Researcher: What surface does this 92-residue minibinder cover on its target, the bacterial medium/long-chain acyl-CoA thioesterase YigI?

The target is: MNEARIRESFARQAFMGTIGASLGRIAPGAVDITLPVQGALLQQNGFVHAGATASIADSACGYAAMTLMPEGADVLSVEFKVNLLTPAVGTTLVARAQVIRSGRTISVCRATVFAVDAHGGEKPVLEMQGTMMTVPLP

The starting binder is: SEEERVRRMLSYAEELLAVAEKAYAAGEPGSPEVQERVDRVIAAAEELENPEFRRAILFFFERGRESLPNGGDPDDLEDTAILIQTLKRHLQ

Co-folded model of the target and the binder:
């Protein structure tokens, strides 16, 4: 399942530290990433910037695929498509990723990013489908 | 050009996929024809100039080749199909 490697890899992502993201649930074929909303993440109209929402979705997909990869392998995002569903308004964003198809080297993943309000209500704000590739470590 | 090198590698990968699908269906994934075709793809991939791209592509096809003497891995067929379609989109 590679949980320790995933936590190590996430800790090395300076960008995730900069935006304040944290790993959530890690399970076989599924990874969550949580992002508290902060002023620095907002775009010009006060909604969370799509770059922030897409970034946590992409990393969640990569780590979801990594849970099903052998030890000693790394992951590379080859492509993803994003649909922005509604303006991202909330106190926290949660990316929930799952593997749709796990091949030996190619994995297809899906992620949904939810905006969570102060009362715990959730609204999907982004959908992503990503193609992830198993690669050797650098 | 690097685009021309990628297109040539993809052409060989499509030929490999067609041959490999038949060989897997016949229970002979390690046939000489499959091995010859994967060697062509690897040789074309070695000519790629972008080193990170070349390394990833070689890793993919070399792992597939290594599995052929042991009956192959049927996931490699679908992986190859997905990779071909992905790279084709990038060349458009």
């Amino acid at each position: 399942m590679n949980e320790a490697r995933i936590r190590e890899s996430f800790a090395r992502q300076a960008f995730m530290g900069t935006i304040g993201a944290s790993l959530g649930r890690i399970a076989p074929g599924a990874v969550d990433i949580t992002l508290p909303v902060q002023g620095a993440l907002l775009q010009q109209n006060g909604f969370v910037h799509a770059g922030a929402t897409a970034s946590i979705a992409d990393s969640a997909c990569g780590y979801a695929a990594m849970t099903l990869m052998p030890e000693g392998a790394d992951v590379l995002s080859v492509e993803f498509k994003v649909n922005l569903l509604t303006p991202a308004v909330g106190t926290t964003l949660v990316a929930r990723a799952q593997v749709i198809r796990s091949g030996r080297t190619i994995s297809v993943c899906r992620a949904t990013v939810f905006a969570v309000d102060a009362h715990g209500g959730e609204k999907p704000v982004l959908e992503m489908q990503g193609t992830m590739m198993t690669v050797p470590l650098p | 050009s690097e685009e021309e090198r990628v297109r040539r590698m993809l052409s060989y990968a499509e030929e490999l996929l067609a041959v490999a699908e038949k060989a897997y269906a016949a229970g002979e994934p390690g046939s000489p024809e499959v091995q010859e075709r994967v060697d062509r793809v690897i040789a074309a991939a070695e000519e790629l100039e972008n080193p990170e791209f070349r390394r990833a592509i070689l890793f993919f096809f070399e792992r597939g080749r290594e599995s052929l003497p042991n009956g192959g891995d049927p996931d490699d067929l679908e992986d190859t199909a997905i990779l071909i379609q992905t790279l084709k989109r990038h060349l458009q």

Modeller: It covers a patch of strands and adjoining loops. Binder helix 3 lies against the target's M133 to L137, while helix 4 meets the target's E79 and the arginine-bearing turn from R101 to I106. All structures and binding effects here are computed, and would need experiments to confirm them.

Researcher: Does the variant with F59→N, D75→G and D76→E improve binding?

Modeller: No, it is a predicted regression. In the starting design, binder F59 rests on target T134, V135 and P136, binder D76 forms a salt bridge with target R104, and binder D75 only grazes the turn. The variant cannot be placed reliably on the target, and no single edit can be blamed. The start remains the current lead.

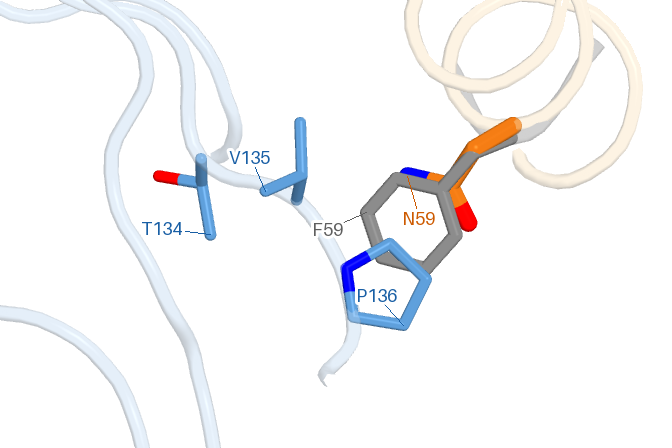
Binder edit F59→N beside target T134, V135 and P136, with the old side chain gray, the new one orange and target residues blue. Here and below, any dashes link polar atoms that lie close in one sampled model; the discussion ignores those that don't recur across predictions.

Researcher: Is the binder improved by D75→L?

Modeller: It appears not; predicted binding hardly changes. The aspartate only skims target R101, G103 and R104, and leucine finds no lasting contact. Binder D76 shifts its salt bridge from target R104 to R101. There seems little to lose at position 75 in this setting, and D75 stays.

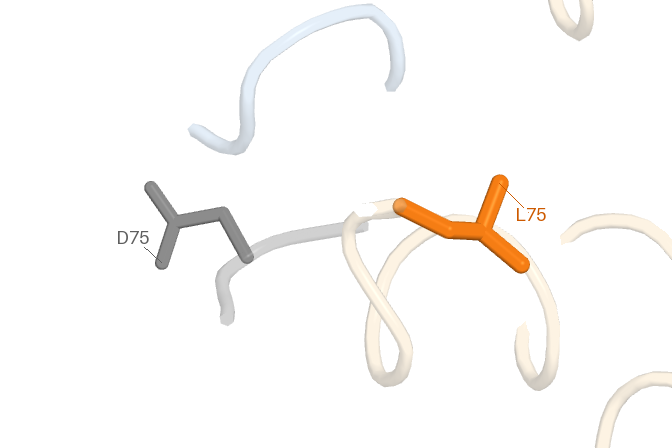
Binder edit D75→L, with the old binder laid onto the new pose and no target residue near enough to draw.

Researcher: True or false: the D79→N variant and the current lead bind about equally?

Modeller: False; it is predicted to bind far worse. Binder D79 forms a salt bridge with target R101, sits against G103 and I106, and hydrogen-bonds to the backbone of R104, T105 and I106. With asparagine, no dependable bound arrangement emerges. The two side chains are similar in size, which suggests that the turn needs the negative charge.

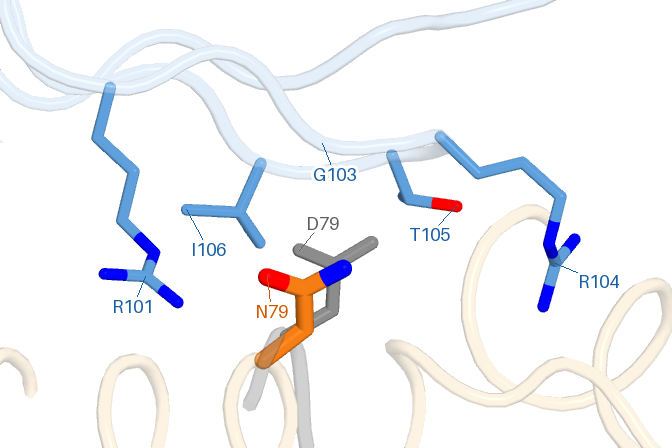
Binder edit D79→N with target R101, G103, R104, T105 and I106.

Researcher: Which word fits binding with D73→H, stronger or weaker?

Modeller: Stronger, by prediction, so this becomes the current lead. In the binder's loop, histidine gives up the aspartate's salt bridge with target R104 but still lies against it. Binder S67 gains a hydrogen bond to that arginine, and binder D75 now presses against it and bonds to its backbone. These neighboring gains may outweigh the lost charge pair.

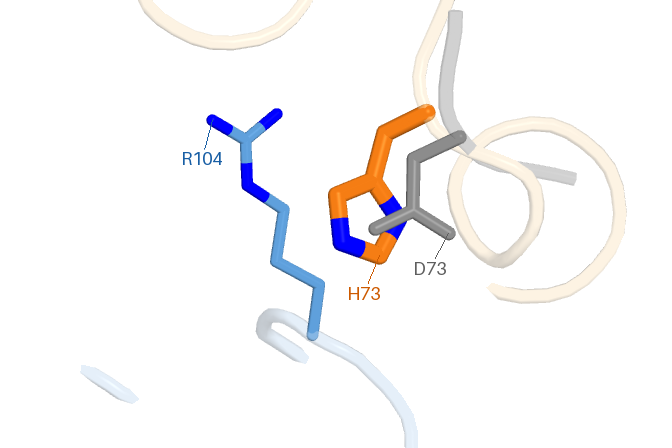
Binder edit D73→H next to target R104.

Researcher: Does D79→E cost us anything?

Modeller: No cost; modelled binding holds. The longer glutamate keeps the salt bridge with target R101 and bonds to the backbone of R104, T105 and I106, although binder E78 stops leaning on R101. The site seems to accept either acid. With no gain, the current lead keeps D79.

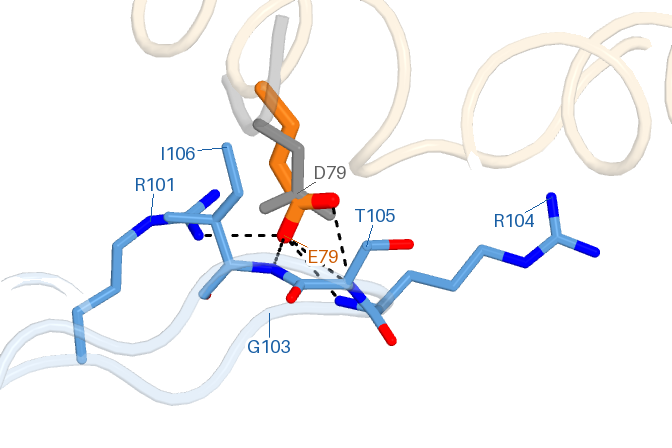
Binder edit D79→E with target R101 and G103 through I106.

Researcher: Does D79→Q represent an improvement?

Modeller: No, a large predicted regression. Glutamine still touches target G103 and I106 and bonds to the backbone of T105 and I106, but the R101 salt bridge and the R104 backbone bond are gone. Binder D75 and E78 lose packing too. Both amides fare badly where both acids serve, pointing to charge over length.

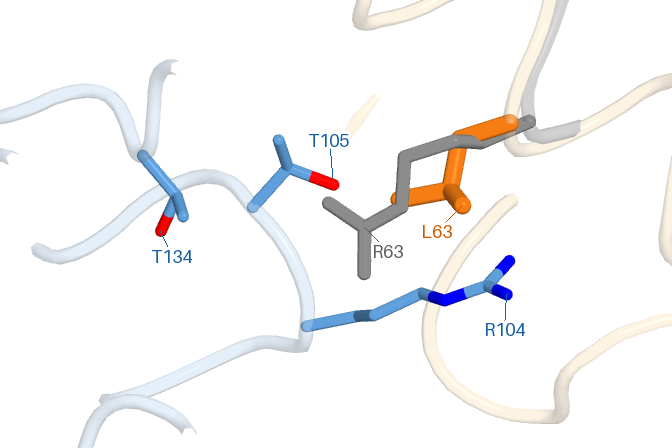
Binder edit R63→L beside target R104, T105 and T134.

Researcher: Taking R63→L separately, on the current lead with D79 intact, is the binder improved?

Modeller: It appears not; computed binding is about the same, so R63 stays. On helix 3, leucine keeps the backbone hydrogen bond and packing with target R104. It removes a positive charge close to that arginine but loses a hydrogen bond to target T105, which binder D79 now bonds to instead. Binder F60 also reaches target I106. The gains and losses may cancel, whereas nothing appears to make up for the lost charge in D79→Q.

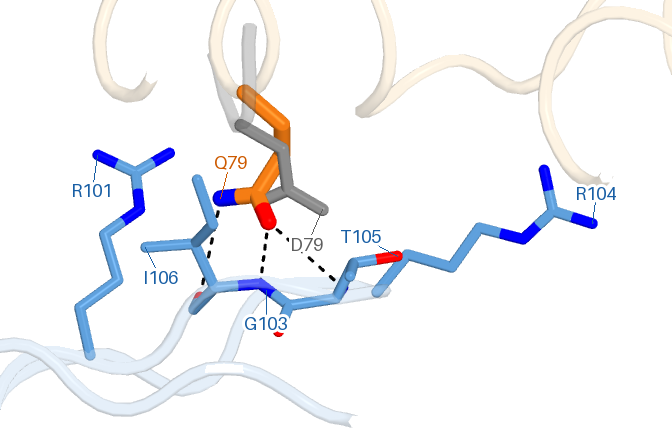
Binder edit D79→Q with target R101 and G103 through I106.

Researcher: Suppose I claim that R63→P binds about as well as the current lead. True or false?

Modeller: False; expected binding is far worse. The arginine contacts target R104 and T105, while the proline variant has no trustworthy placement. Since leucine is tolerated, losing the arginine side chain is an unlikely cause. Proline lacks the backbone hydrogen that a helix uses, and probably distorts helix 3.

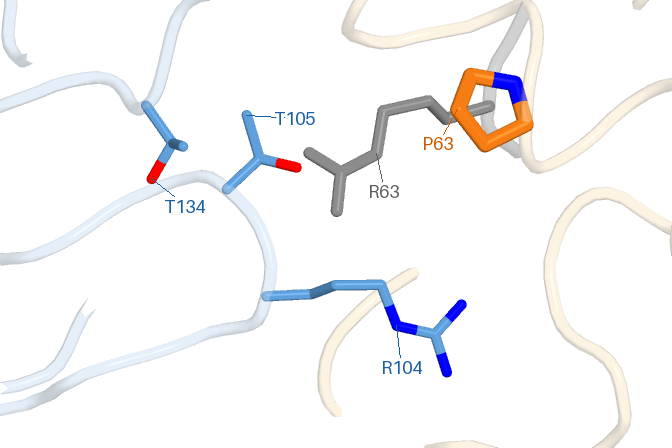
Binder edit R63→P beside target R104, T105 and T134.

Researcher: Stronger or weaker with H90→I?

Modeller: Stronger in the prediction, and I90 joins the current lead. On helix 4, histidine hydrogen-bonds to target E79, whereas isoleucine only brushes V78 and E79. Elsewhere, binder F60 gains contact with target I106. A nonpolar side chain may suit the nearby valine, but these contacts do not clearly explain the gain.

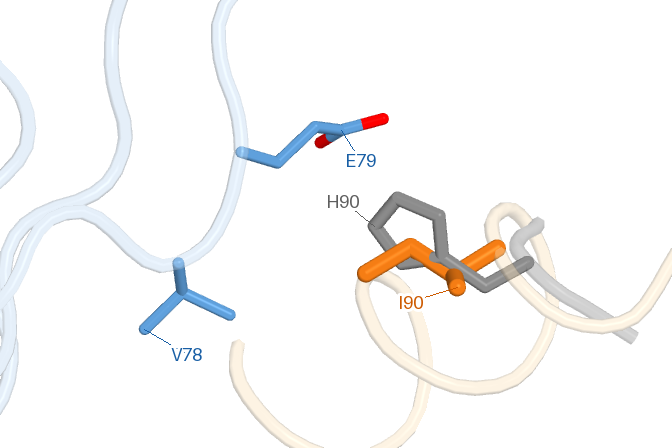
Binder edit H90→I near target V78 and E79.

Researcher: Is there a price for D75→N?

Modeller: Yes, predicted binding weakens. In the current lead, binder D75 lies against target G103 and R104 and bonds to the R104 backbone. Asparagine keeps only the G103 contact. Leucine is harmless while this position hardly engages the target, so the aspartate seems to matter once it settles against the turn. D75 stays.

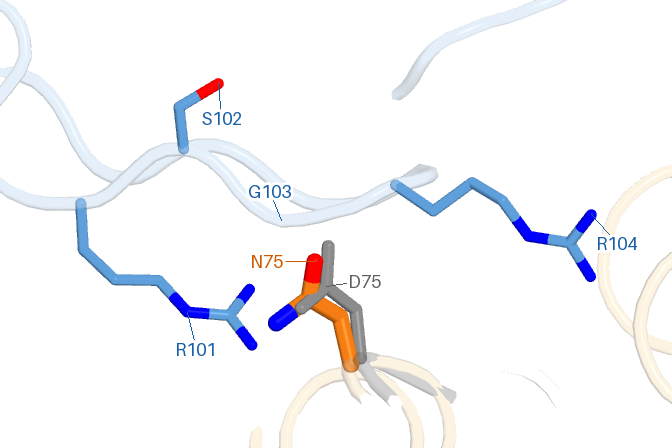
Binder edit D75→N with target R101, S102, G103 and R104.

Researcher: Does T86→A improve binding to the target?

Modeller: Yes, a computed improvement, and it is carried forward. Threonine on helix 4 touches target E79; alanine touches both E79 and T131. Binder I82 also reaches target V108, though binder F60 leaves target M133. The smaller side chain, which also favors helices, may let helix 4 sit closer to the strands.

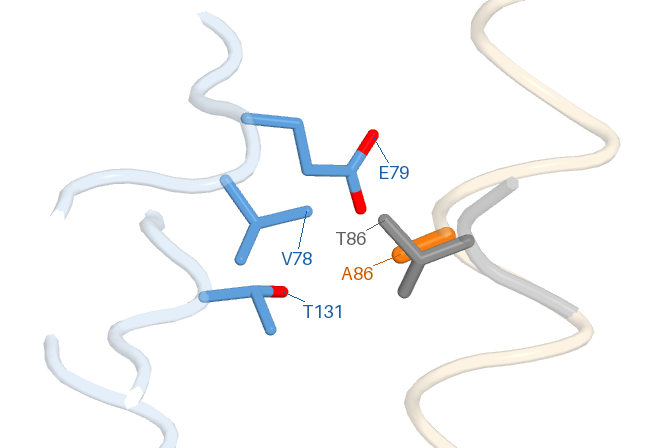
Binder edit T86→A near target V78, E79 and T131.

Researcher: Is the binder improved by E78→D, R89→H and I90→Y together?

Modeller: It appears not; modelled binding worsens, and the current lead stands. Two salt bridges disappear, binder E78 to target R101 and binder R89 to target E79. Tyrosine only grazes target V78 and E79, where isoleucine is by now well seated. Binder L87 gains contact with target V78, while binder I82 loses target V108. The lost charge pairs are a plausible cause, but the three edits cannot be separated.

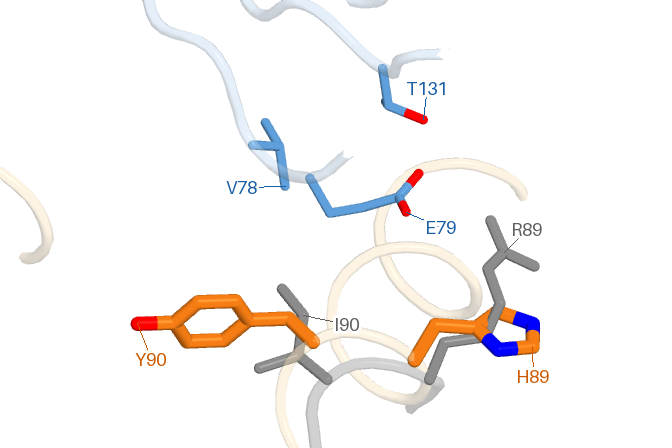
Binder edits I90→Y and R89→H near target V78, E79 and T131.

Researcher: True or false: F59→Y leaves binding about equal?

Modeller: True, about equal by prediction. Both rings rest on target T134, V135 and P136, and the added hydroxyl finds no new partner. The shared aromatic ring probably does the work. The current lead keeps F59.

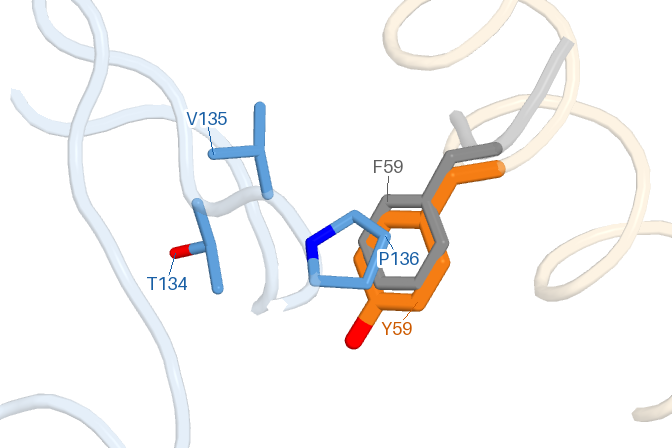
Binder edit F59→Y beside target T134, V135 and P136.

Researcher: With A56→G, F59→Y and F60→S combined, is binding stronger or weaker?

Modeller: Stronger, as modelled, and all three enter the current lead. Binder position 56 touches the target only lightly either way. Binder F60 lies against target T105 and I106, whereas serine touches and hydrogen-bonds to T105. The ring at binder position 59 trades target V135 for T105, and binder F53 gains target L76 and M133.

Three hydrogen bonds are lost elsewhere, and binder E52 approaches the like charge of target D74. Smaller side chains may let helix 3 reseat favorably despite that. F59→Y alone is neutral, so the gain seems to need at least one of the other edits.

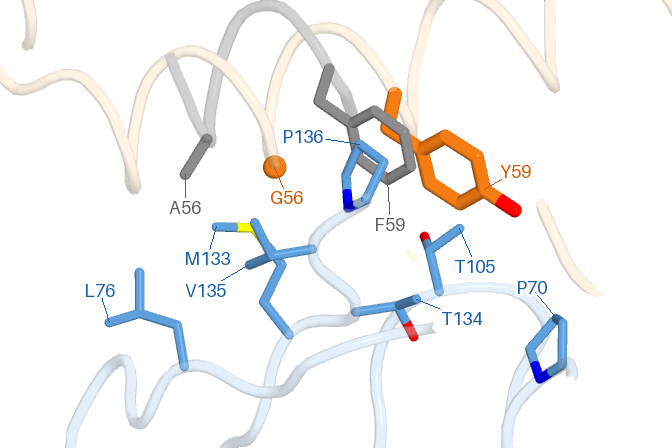
Binder edits F59→Y and A56→G with target P70, L76, T105 and M133 through P136.

Researcher: Do I57→M, H73→D and D75→E cost us anything?

Modeller: Yes, a great deal of predicted binding is lost, and none is kept. Binder position 57 contacts target M133 either way. Binder D73 regains its salt bridge with target R104, but E75 lacks the aspartate's backbone-mediated bonds with target R101 and R104. Binder R63 and S67 also lose their bonds to R104. Disruption of that network fits the single edits at 73 and 75, though each edit's share is unknown.

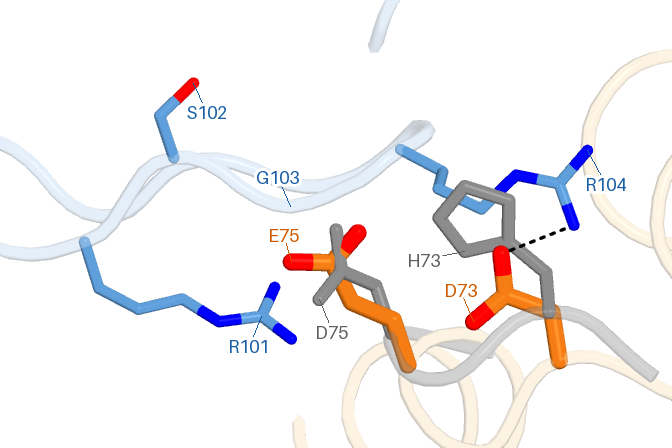
Binder edits D75→E and H73→D with target R101 through R104.

Researcher: Is R55→K an improvement?

Modeller: No; expected binding is neither better nor worse. On helix 3, arginine touches target V135 and P138 and bonds to the P136 backbone. Lysine keeps only V135, while binder E52 is no longer close to target D74. Less repulsion may offset the lost contacts, or those contacts may matter little. R55 stays.

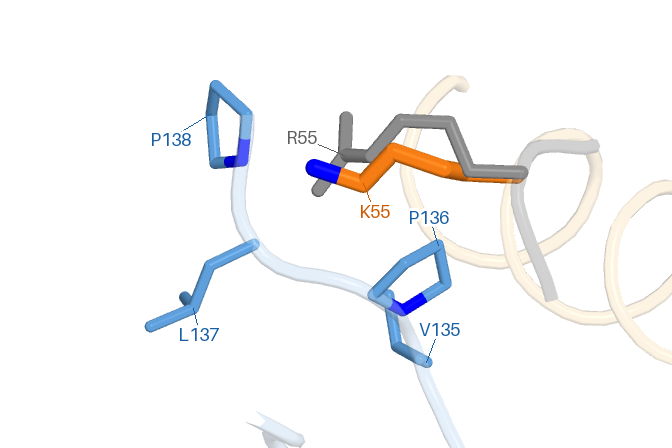
Binder edit R55→K beside target V135, P136, L137 and P138.

Researcher: Which design comes out best overall?

Modeller: The one carrying A56→G, F59→Y, F60→S, D73→H, T86→A and H90→I. It has a confidently modelled interface and is predicted to bind far better than the start.

Its sequence is: SEEERVRRMLSYAEELLAVAEKAYAAGEPGSPEVQERVDRVIAAAEELENPEFRRGILYSFERGRESLPNGGHPDDLEDTAILIQALKRILQ

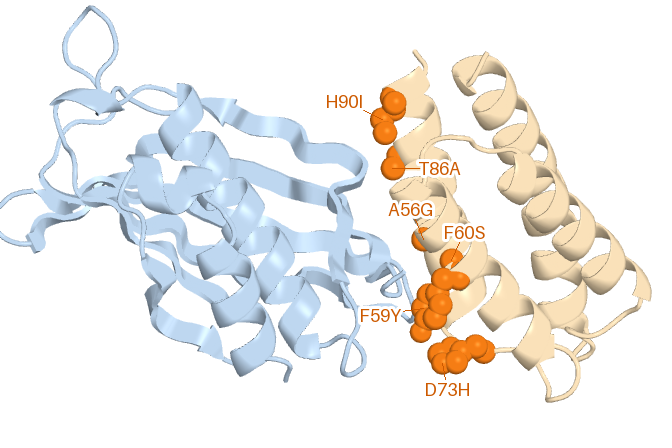
The whole final complex, with the target pale blue, the binder pale orange and side chains that differ from the start as orange spheres.

Researcher: What does this target want from a binder?

Modeller: Above all, the predictions favor acids facing the target's turn from R101 to I106: aspartate or glutamate at binder position 79, supported by aspartate at 75. At binder position 73 they prefer histidine, with its neighbors hydrogen-bonding to target R104, over another acid.

Along binder helix 4, they favor a small alanine at 86 and nonpolar isoleucine at 90, with E78 and R89 pairing with target R101 and E79. Along helix 3, they favor an aromatic ring at 59 against target T134 and P136, combined with small residues at 56 and 60. Binder position 55 tolerates lysine, and 63 tolerates leucine.

They argue against neutral amides at binder positions 79 or 75, proline at 63, and combined edits that strip away helix 4's salt bridges or the hydrogen bonds around target R104.